Biochemist: The target is a glutaredoxin family protein from Chloroflexota: MKPVEIYTKEGCPYTRGLKRKLEHDGLSYVTYDVLEDPTQMQEMLALNGQRREVPTIVWPGKGVKVGFHGT

The starting design is a 90-residue minibinder: GSERLSREEFERFIEAIMEAFREFAEERGSTTINYEDFLELLRKVAGPEFERFQEEFEEFFEAMFEDGDEVNEEELRDIFEFFFEIFLDQ

Predicted structure:
């Protein structure tokens, strides 16, 4: 079963809240730090249409959802 | 569908929360709220449905206020918009 993928940055409160809700719901996730890893930044941009917005979330079977805050 | 909040219903709920925020801020002379204040606002707006909202919201929203963080009106609106788009708008 594929985890929820979360493209994020250190200290992002939205990511903190997202992780807690996913854990409560019994869903697995992985996080990628897009400010520390330029490759992860480029992958995020490709997924969300070139928007520097975190968190960007890839839901298995549902697609990509983008938070409305910039990096 | 009817088992999910429409965008219109959600916007009405957000605006009710924002109005309650402004009243709370006037009474306290503050421009920010903490998590306990947030729960009080939810109780005021949601009334009998507060327990359901608390159960659904608690894990996400409590983390947003962790370590004594407080939020202003704009930030609170942003938090609700994020929650809707990620968890409710399916």

Where do they meet?

Structural biologist: The target offers a helical stretch carrying P13, Y14, G17 and L18, the basic R16, R20 and K21, then H24 and D25. Nearby strands and loops supply P55, I57, W59, K65, G67 and F68. The binder approaches mainly through helices 3 and 4. All structures and binding effects discussed here are computed, not measured.

Biochemist: Round one is D69H/I86V. The binder's loop residue D69 forms a salt bridge with target R16, and I86 in helix 4 touches target I57. Does the variant bind less or more avidly?

Structural biologist: More avidly, by prediction, so it becomes the parent, the design on which further substitutions are made. V86 still touches I57, while H69 has no steady partner. These contacts don't explain the gain.

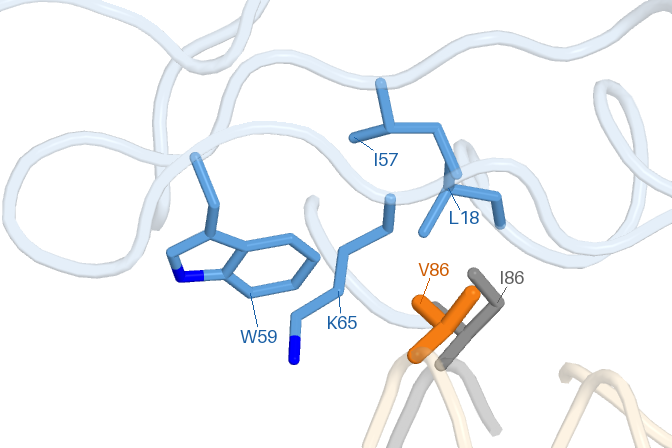
I86V beside target L18, I57, W59 and K65, with the old side chain gray, the new one orange and target residues blue. The close-ups each come from a single predicted structure, whose polar contacts are dashed; the text follows the consensus of the predictions, so the two can differ.

Biochemist: In helix 3, A63 touches target R16 and R20, with a backbone hydrogen bond to R16. F83 in helix 4 has no lasting contact. Does A63G/F83Y compromise binding?

Structural biologist: No, it's a predicted improvement, and both substitutions carry forward. G63 keeps the backbone bond and Y83 meets target K21. Binder E62 gains a salt bridge to R20, and binder M64 a backbone bond to R16. Losing the methyl may let helix 3 settle closer, though the tyrosine could also contribute.

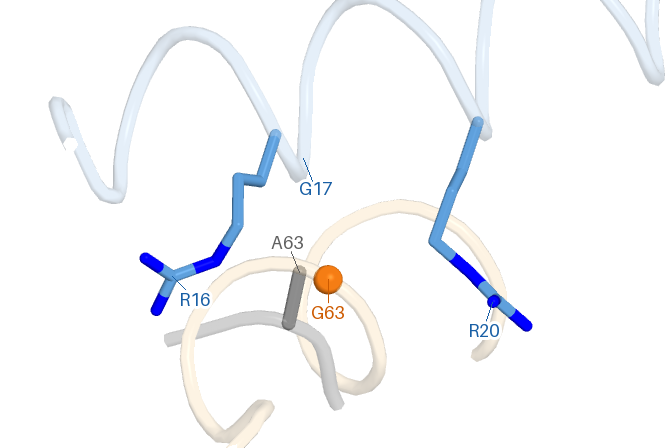
A63G beside target R16, G17 and R20.

Biochemist: Along helix 3, E59 touches target R20, K21 and H24; E62 pairs with R20; and M64 contacts target P13, Y14 and R16. Should I worry about E59L/E62Q/M64P?

Structural biologist: Yes, binding is predicted to worsen greatly. L59 retains only H24, Q62 trades the salt bridge for a hydrogen bond, and P64 retains only Y14. Backbone bonds from binder positions 63, 64 and 66 to R16 vanish, suggesting that proline distorts the helix, although its effect isn't isolated.

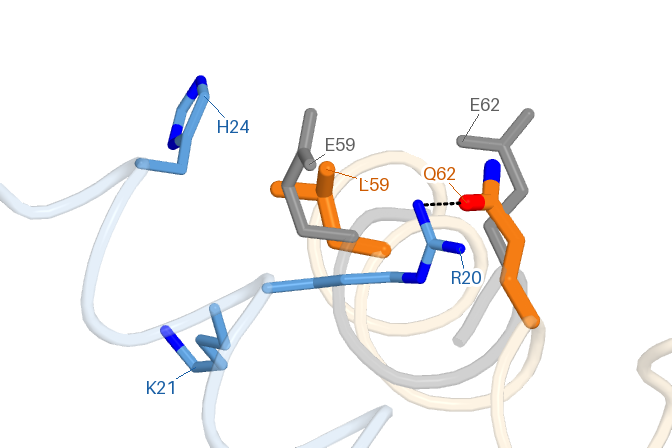
E59L/E62Q beside target R20, K21 and H24.

Biochemist: E56 in helix 3 grazes target K21. In helix 4, D78 grazes target Y14 and F68, while I79 rests against Y14. Is E56H/D78N/I79G likely to make the binder stickier?

Structural biologist: Yes, it's predicted to be stickier, and becomes the parent. H56 and N78 lie against K21 and Y14 respectively, each making a hydrogen bond, while G79 hardly reaches Y14. Binder E59 gains a salt bridge to K21, though near target D25, and binder E62 hydrogen-bonds to target H24. The new polar contacts may outweigh the lost isoleucine packing.

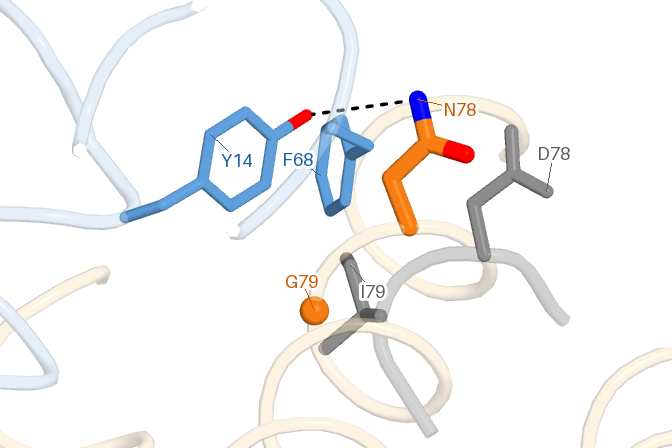
D78N/I79G beside target Y14 and F68.

Biochemist: In helix 4, E74 skims target Y14, while F82 nestles among target Y14, L18, P55, I57 and G67. Characterise the outcome of E74R/F82M.

Structural biologist: Impaired binding is predicted, so the parent stays. R74 makes only glancing contacts. M82 loses I57 and G67, and binder V86 also leaves I57. A flexible methionine probably fills this hydrophobic pocket less fully than an aromatic ring.

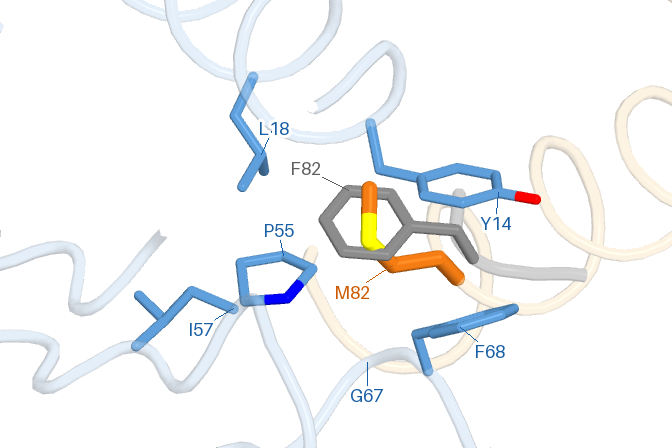
F82M among target Y14, L18, P55, I57, G67 and F68.

Biochemist: H56 hydrogen-bonds to target K21, and the G63 backbone to target R16. Does H56Q/G63W bind less or more avidly than the parent?

Structural biologist: Far less avidly, as modelled. Q56 scarcely reaches K21, and binder E59 loses its salt bridge there. W63 touches target P13, Y14 and G17 but forfeits the backbone bond. Its bulk plausibly displaces helix 3, although Q56 may share the blame.

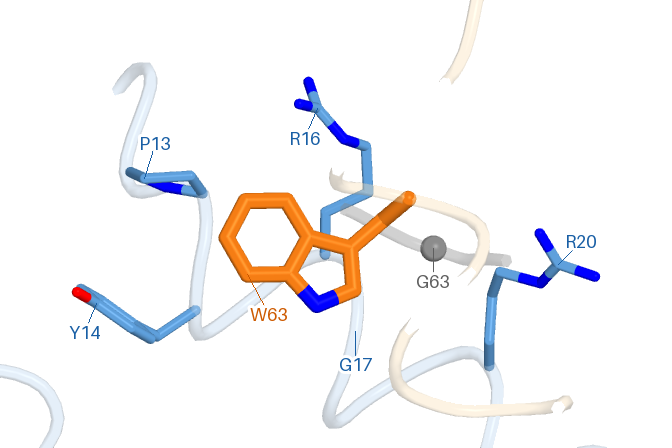
G63W beside target P13, Y14, R16, G17 and R20.

Biochemist: E59 pairs with target K21 and touches H24, E81 in helix 4 has no steady partner, and F82 occupies the pocket. Does E59I/E81L/F82M compromise binding?

Structural biologist: No, it's predicted to roughly match the parent, which is retained. I59 lies against target R20 and H24, L81 and M82 reach target F68, and M82 lacks the I57 contact. Added hydrophobic contact and removal of a negative charge near target D25 may offset the losses.

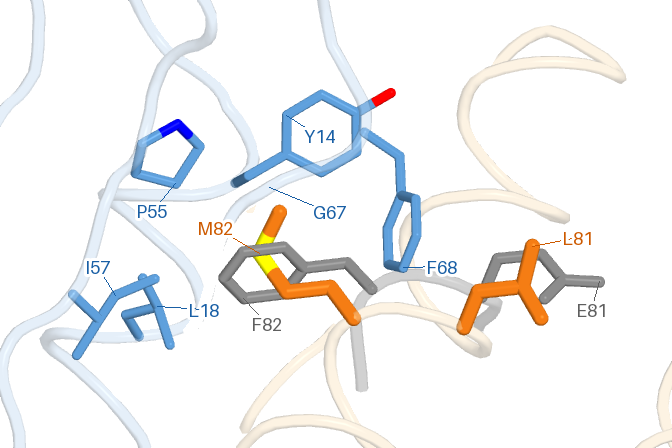
E81L/F82M near target Y14, L18, P55, I57, G67 and F68.

Biochemist: E59Y/N78W replaces the salt bridge partner of target K21 and the hydrogen bond partner of target Y14. Should I be concerned for binding?

Structural biologist: Yes, it's expected to worsen sharply. Y59 touches target R20 and H24, and W78 spans target Y14 and F68, but binder H56 and F60 both let go of K21. Two large rings may shift the binder away from that lysine.

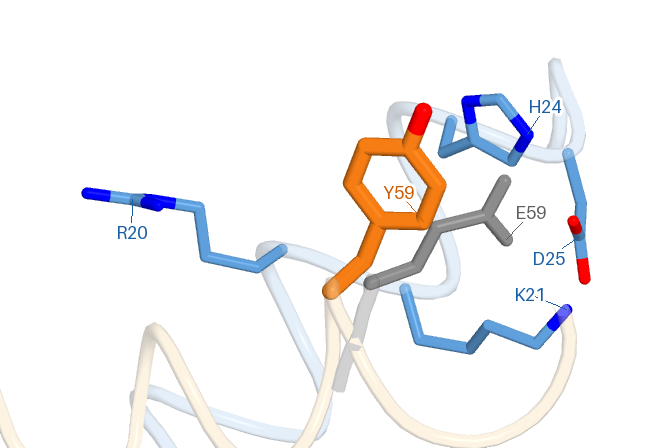
E59Y beside target R20, K21, H24 and D25.

Biochemist: Neither K44 in helix 2 nor E81 steadily contacts the target, whereas F82 sits in the pocket. Is K44R/E81L/F82M likely to be stickier?

Structural biologist: No, it's predicted to be less sticky. R44 stays off the interface, L81 reaches target F68, and M82 again misses target I57. The same helix 4 pair broke even alongside E59I, hinting that the isoleucine was compensating.

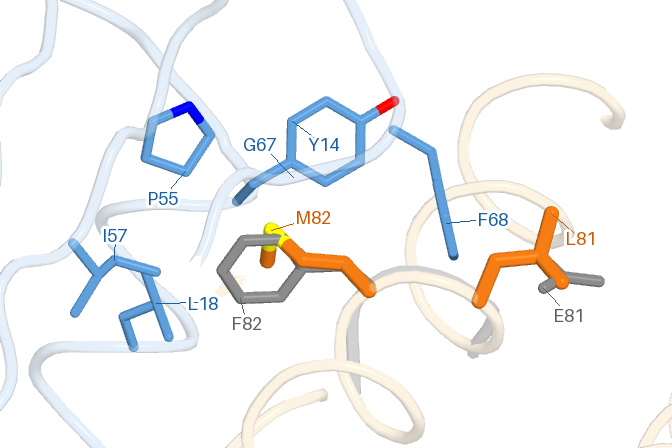
E81L/F82M with target Y14, L18, P55, I57, G67 and F68.

Biochemist: E59 pairs with target K21, and F87 in helix 4 lies against target L18, K21 and W59. How would you characterise E59V/F87E?

Structural biologist: Severely impaired binding, by prediction. V59 touches target R20 and H24. E87 forms a salt bridge with K21, but abandons L18 and W59 and approaches the acidic target D25. An ion pair is probably poor compensation for lost aromatic packing and that repulsion.

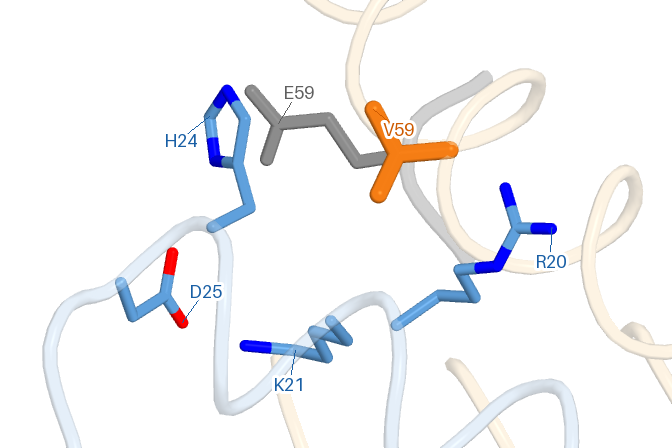
E59V beside target R20, K21, H24 and D25.

Biochemist: G63 bonds through its backbone to target R16, and E85 in helix 4 brushes target K65 and V66. Is G63L/E85Q a less or more avid binder?

Structural biologist: Much less avid, as computed. The variant can't be placed reliably on the target, so there are no contacts to interpret. Crowding at position 63 would fit the tryptophan result, but that remains an inference.

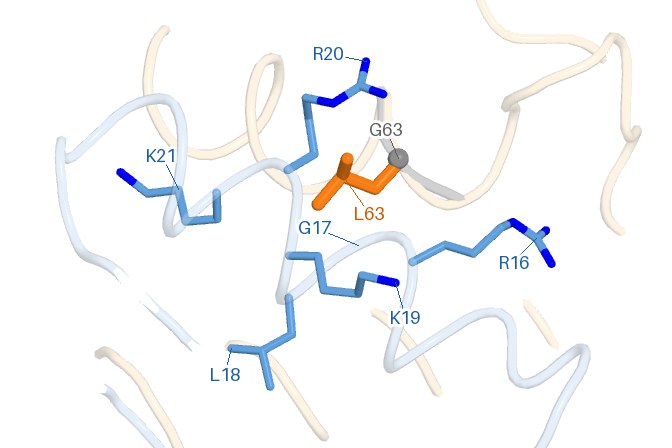
G63L laid onto the parent's pose, near target R16, G17, R20 and K21.

Biochemist: E59 pairs with target K21, E74 skims target Y14, and N78 hydrogen-bonds to that tyrosine. Does E59D/E74D/N78P compromise binding?

Structural biologist: Yes, heavily, the prediction says. D59 hydrogen-bonds to target H24 but loses the salt bridge, D74 remains peripheral, and P78 touches target Y14 and F68 without a hydrogen bond. Binder H56 and F60 leave K21. Proline may disturb helix 4, and aspartate may be too short for the ion pair.

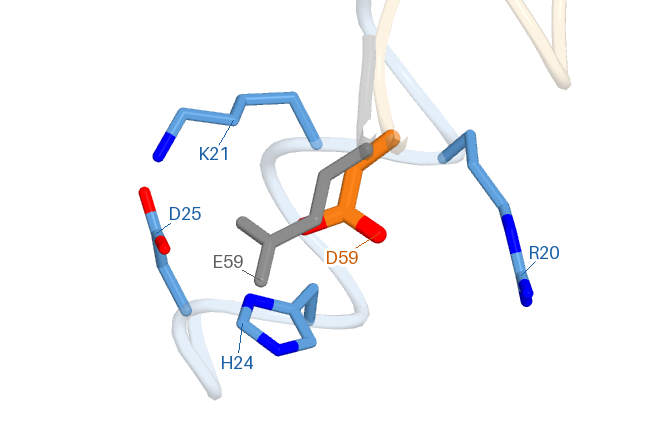
E59D beside target R20, K21, H24 and D25.

Biochemist: Binder I14 in helix 1 makes no steady target contact, E59 pairs with target K21, and F82 fills the pocket. Is I14V/E59I/F82M cause for worry?

Structural biologist: No, it seems to leave predicted binding alone, and the parent stays. V14 remains uninvolved, I59 touches target R20, K21 and H24, and M82 keeps target Y14, L18 and P55. Binder V86 and F87 gain target L18 and L22 respectively, as in round seven. Again E59I may be offsetting a cost of F82M.

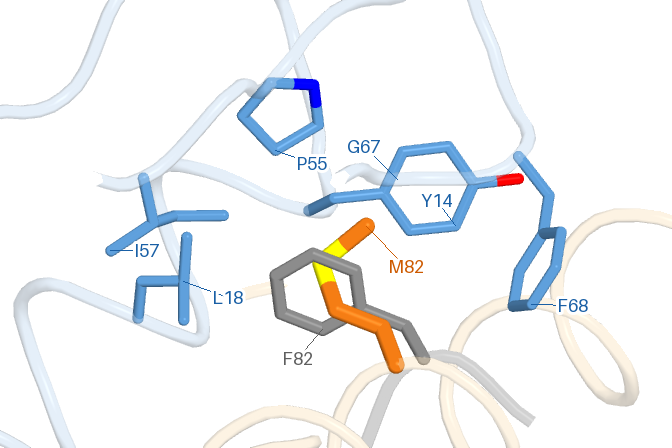
F82M beside target Y14, L18, P55, I57, G67 and F68.

Biochemist: E59 and E62 form salt bridges with target K21 and R20, and G63 bonds to target R16. Would E59L/E62D/G63L make the binder stickier?

Structural biologist: No, it's expected to be far less sticky. L59 touches target R20 and H24, and D62 keeps its salt bridge. L63 touches R16 without the backbone bond, and binder M64 loses target P13. Every bulky replacement for G63 has accompanied a large decline, suggesting there is little room.

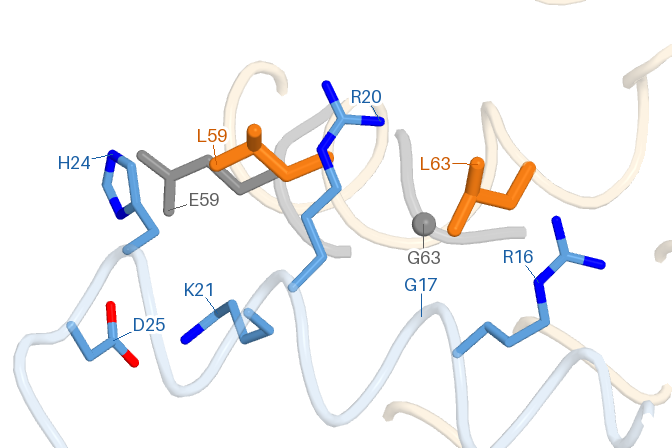
E59L/G63L near target R16, G17, R20, K21 and H24.

Biochemist: The loop residue E66 touches target R16 and pairs with R20, while N78 hydrogen-bonds to target Y14. Characterise the outcome of E66M/N78M.

Structural biologist: Essentially unchanged binding in the model, so neither is kept. M66 rests on R20, and M78 on target Y14 and F68. Flexible nonpolar contacts can apparently stand in for these polar ones, though opposing effects could be cancelling.

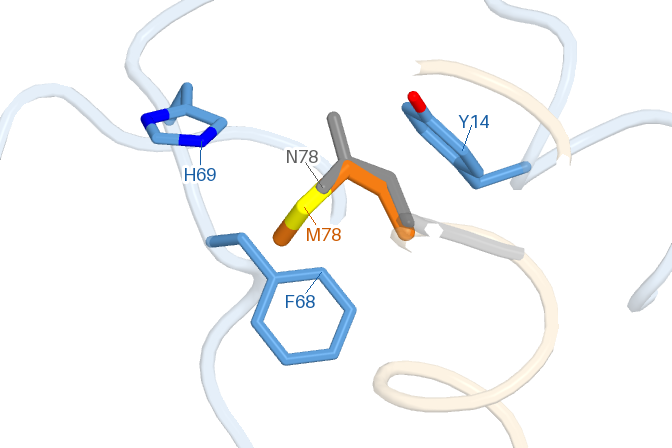
N78M beside target Y14, F68 and H69.

Biochemist: E62 pairs with target R20 and hydrogen-bonds to H24, and Y83 leans on target K21. Does E62I/Y83R bind less or more avidly?

Structural biologist: Far less avidly, by prediction. I62 touches R20 but makes neither polar bond. R83 brings positive charge close to K21, which loses its bonds to binder H56 and E59. Removing an acid and adding a base probably both suit this basic patch poorly.

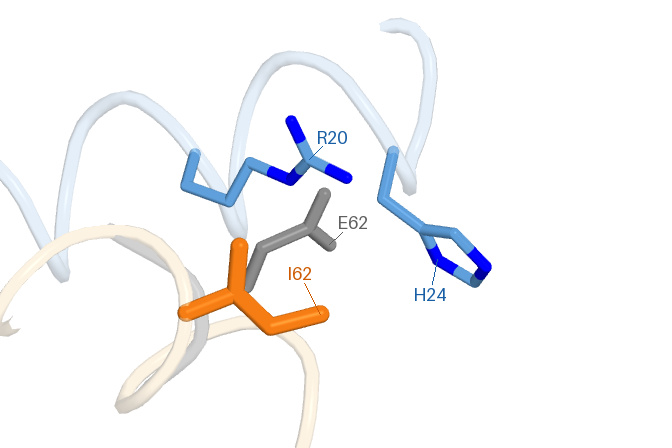
E62I beside target R20 and H24.

Biochemist: H56 bonds to target K21, E62 to target R20 and H24, and E75 in helix 4 grazes target Y14. Does H56R/E62D/E75R compromise binding?

Structural biologist: Yes, it's predicted to. R56 hardly touches K21, D62 keeps R20 but loses H24, and R75 reaches target P13. Arginine is likely a poor partner for lysine, and the shorter acid may not span both sites.

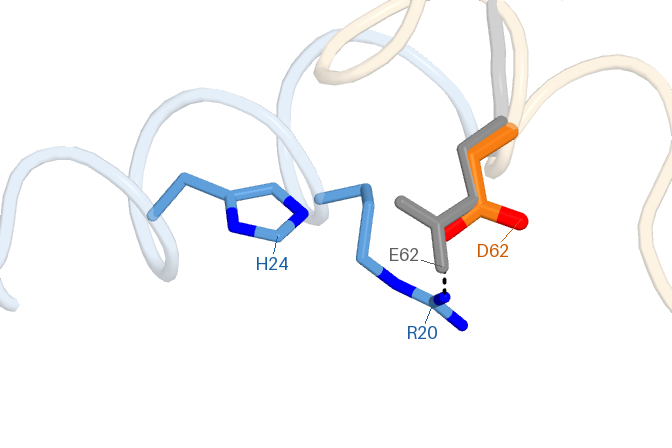
E62D beside target R20 and H24.

Biochemist: Which design comes out best overall?

Structural biologist: The parent from round four, predicted to bind far better than the start, with a confidently modelled interface. It carries E56H/A63G/D69H/D78N/I79G/F83Y/I86V: GSERLSREEFERFIEAIMEAFREFAEERGSTTINYEDFLELLRKVAGPEFERFQEHFEEFFEGMFEDGHEVNEEELRNGFEFYFEVFLDQ

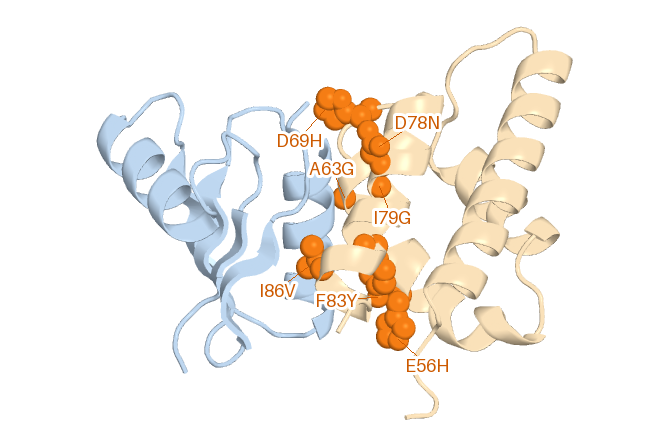
The final complex, with the target pale blue, the binder pale orange and side chains that differ from the start as orange spheres.

Biochemist: So what does this target want from a binder?

Structural biologist: Substitutions came in groups, so individual preferences are inferred. Along the target's basic helix, the predictions favor a hydrogen-bonding H56 for K21, the long acid E62 for R20 and H24, and a tiny G63, whose backbone joins that of M64 in bonding to R16. Binder F60 and Y83 add aromatic packing around K21, and position 59 accepts glutamate or, apparently, isoleucine.

On the hydrophobic side, they favor binder F82, V86 and F87 covering target L18, P55, I57 and W59, with asparagine or perhaps methionine at 78 against target Y14. They disfavor bulk at 63, proline at 64 or 78, an acid at 87, and arginine at 56 or 83, facing target K21.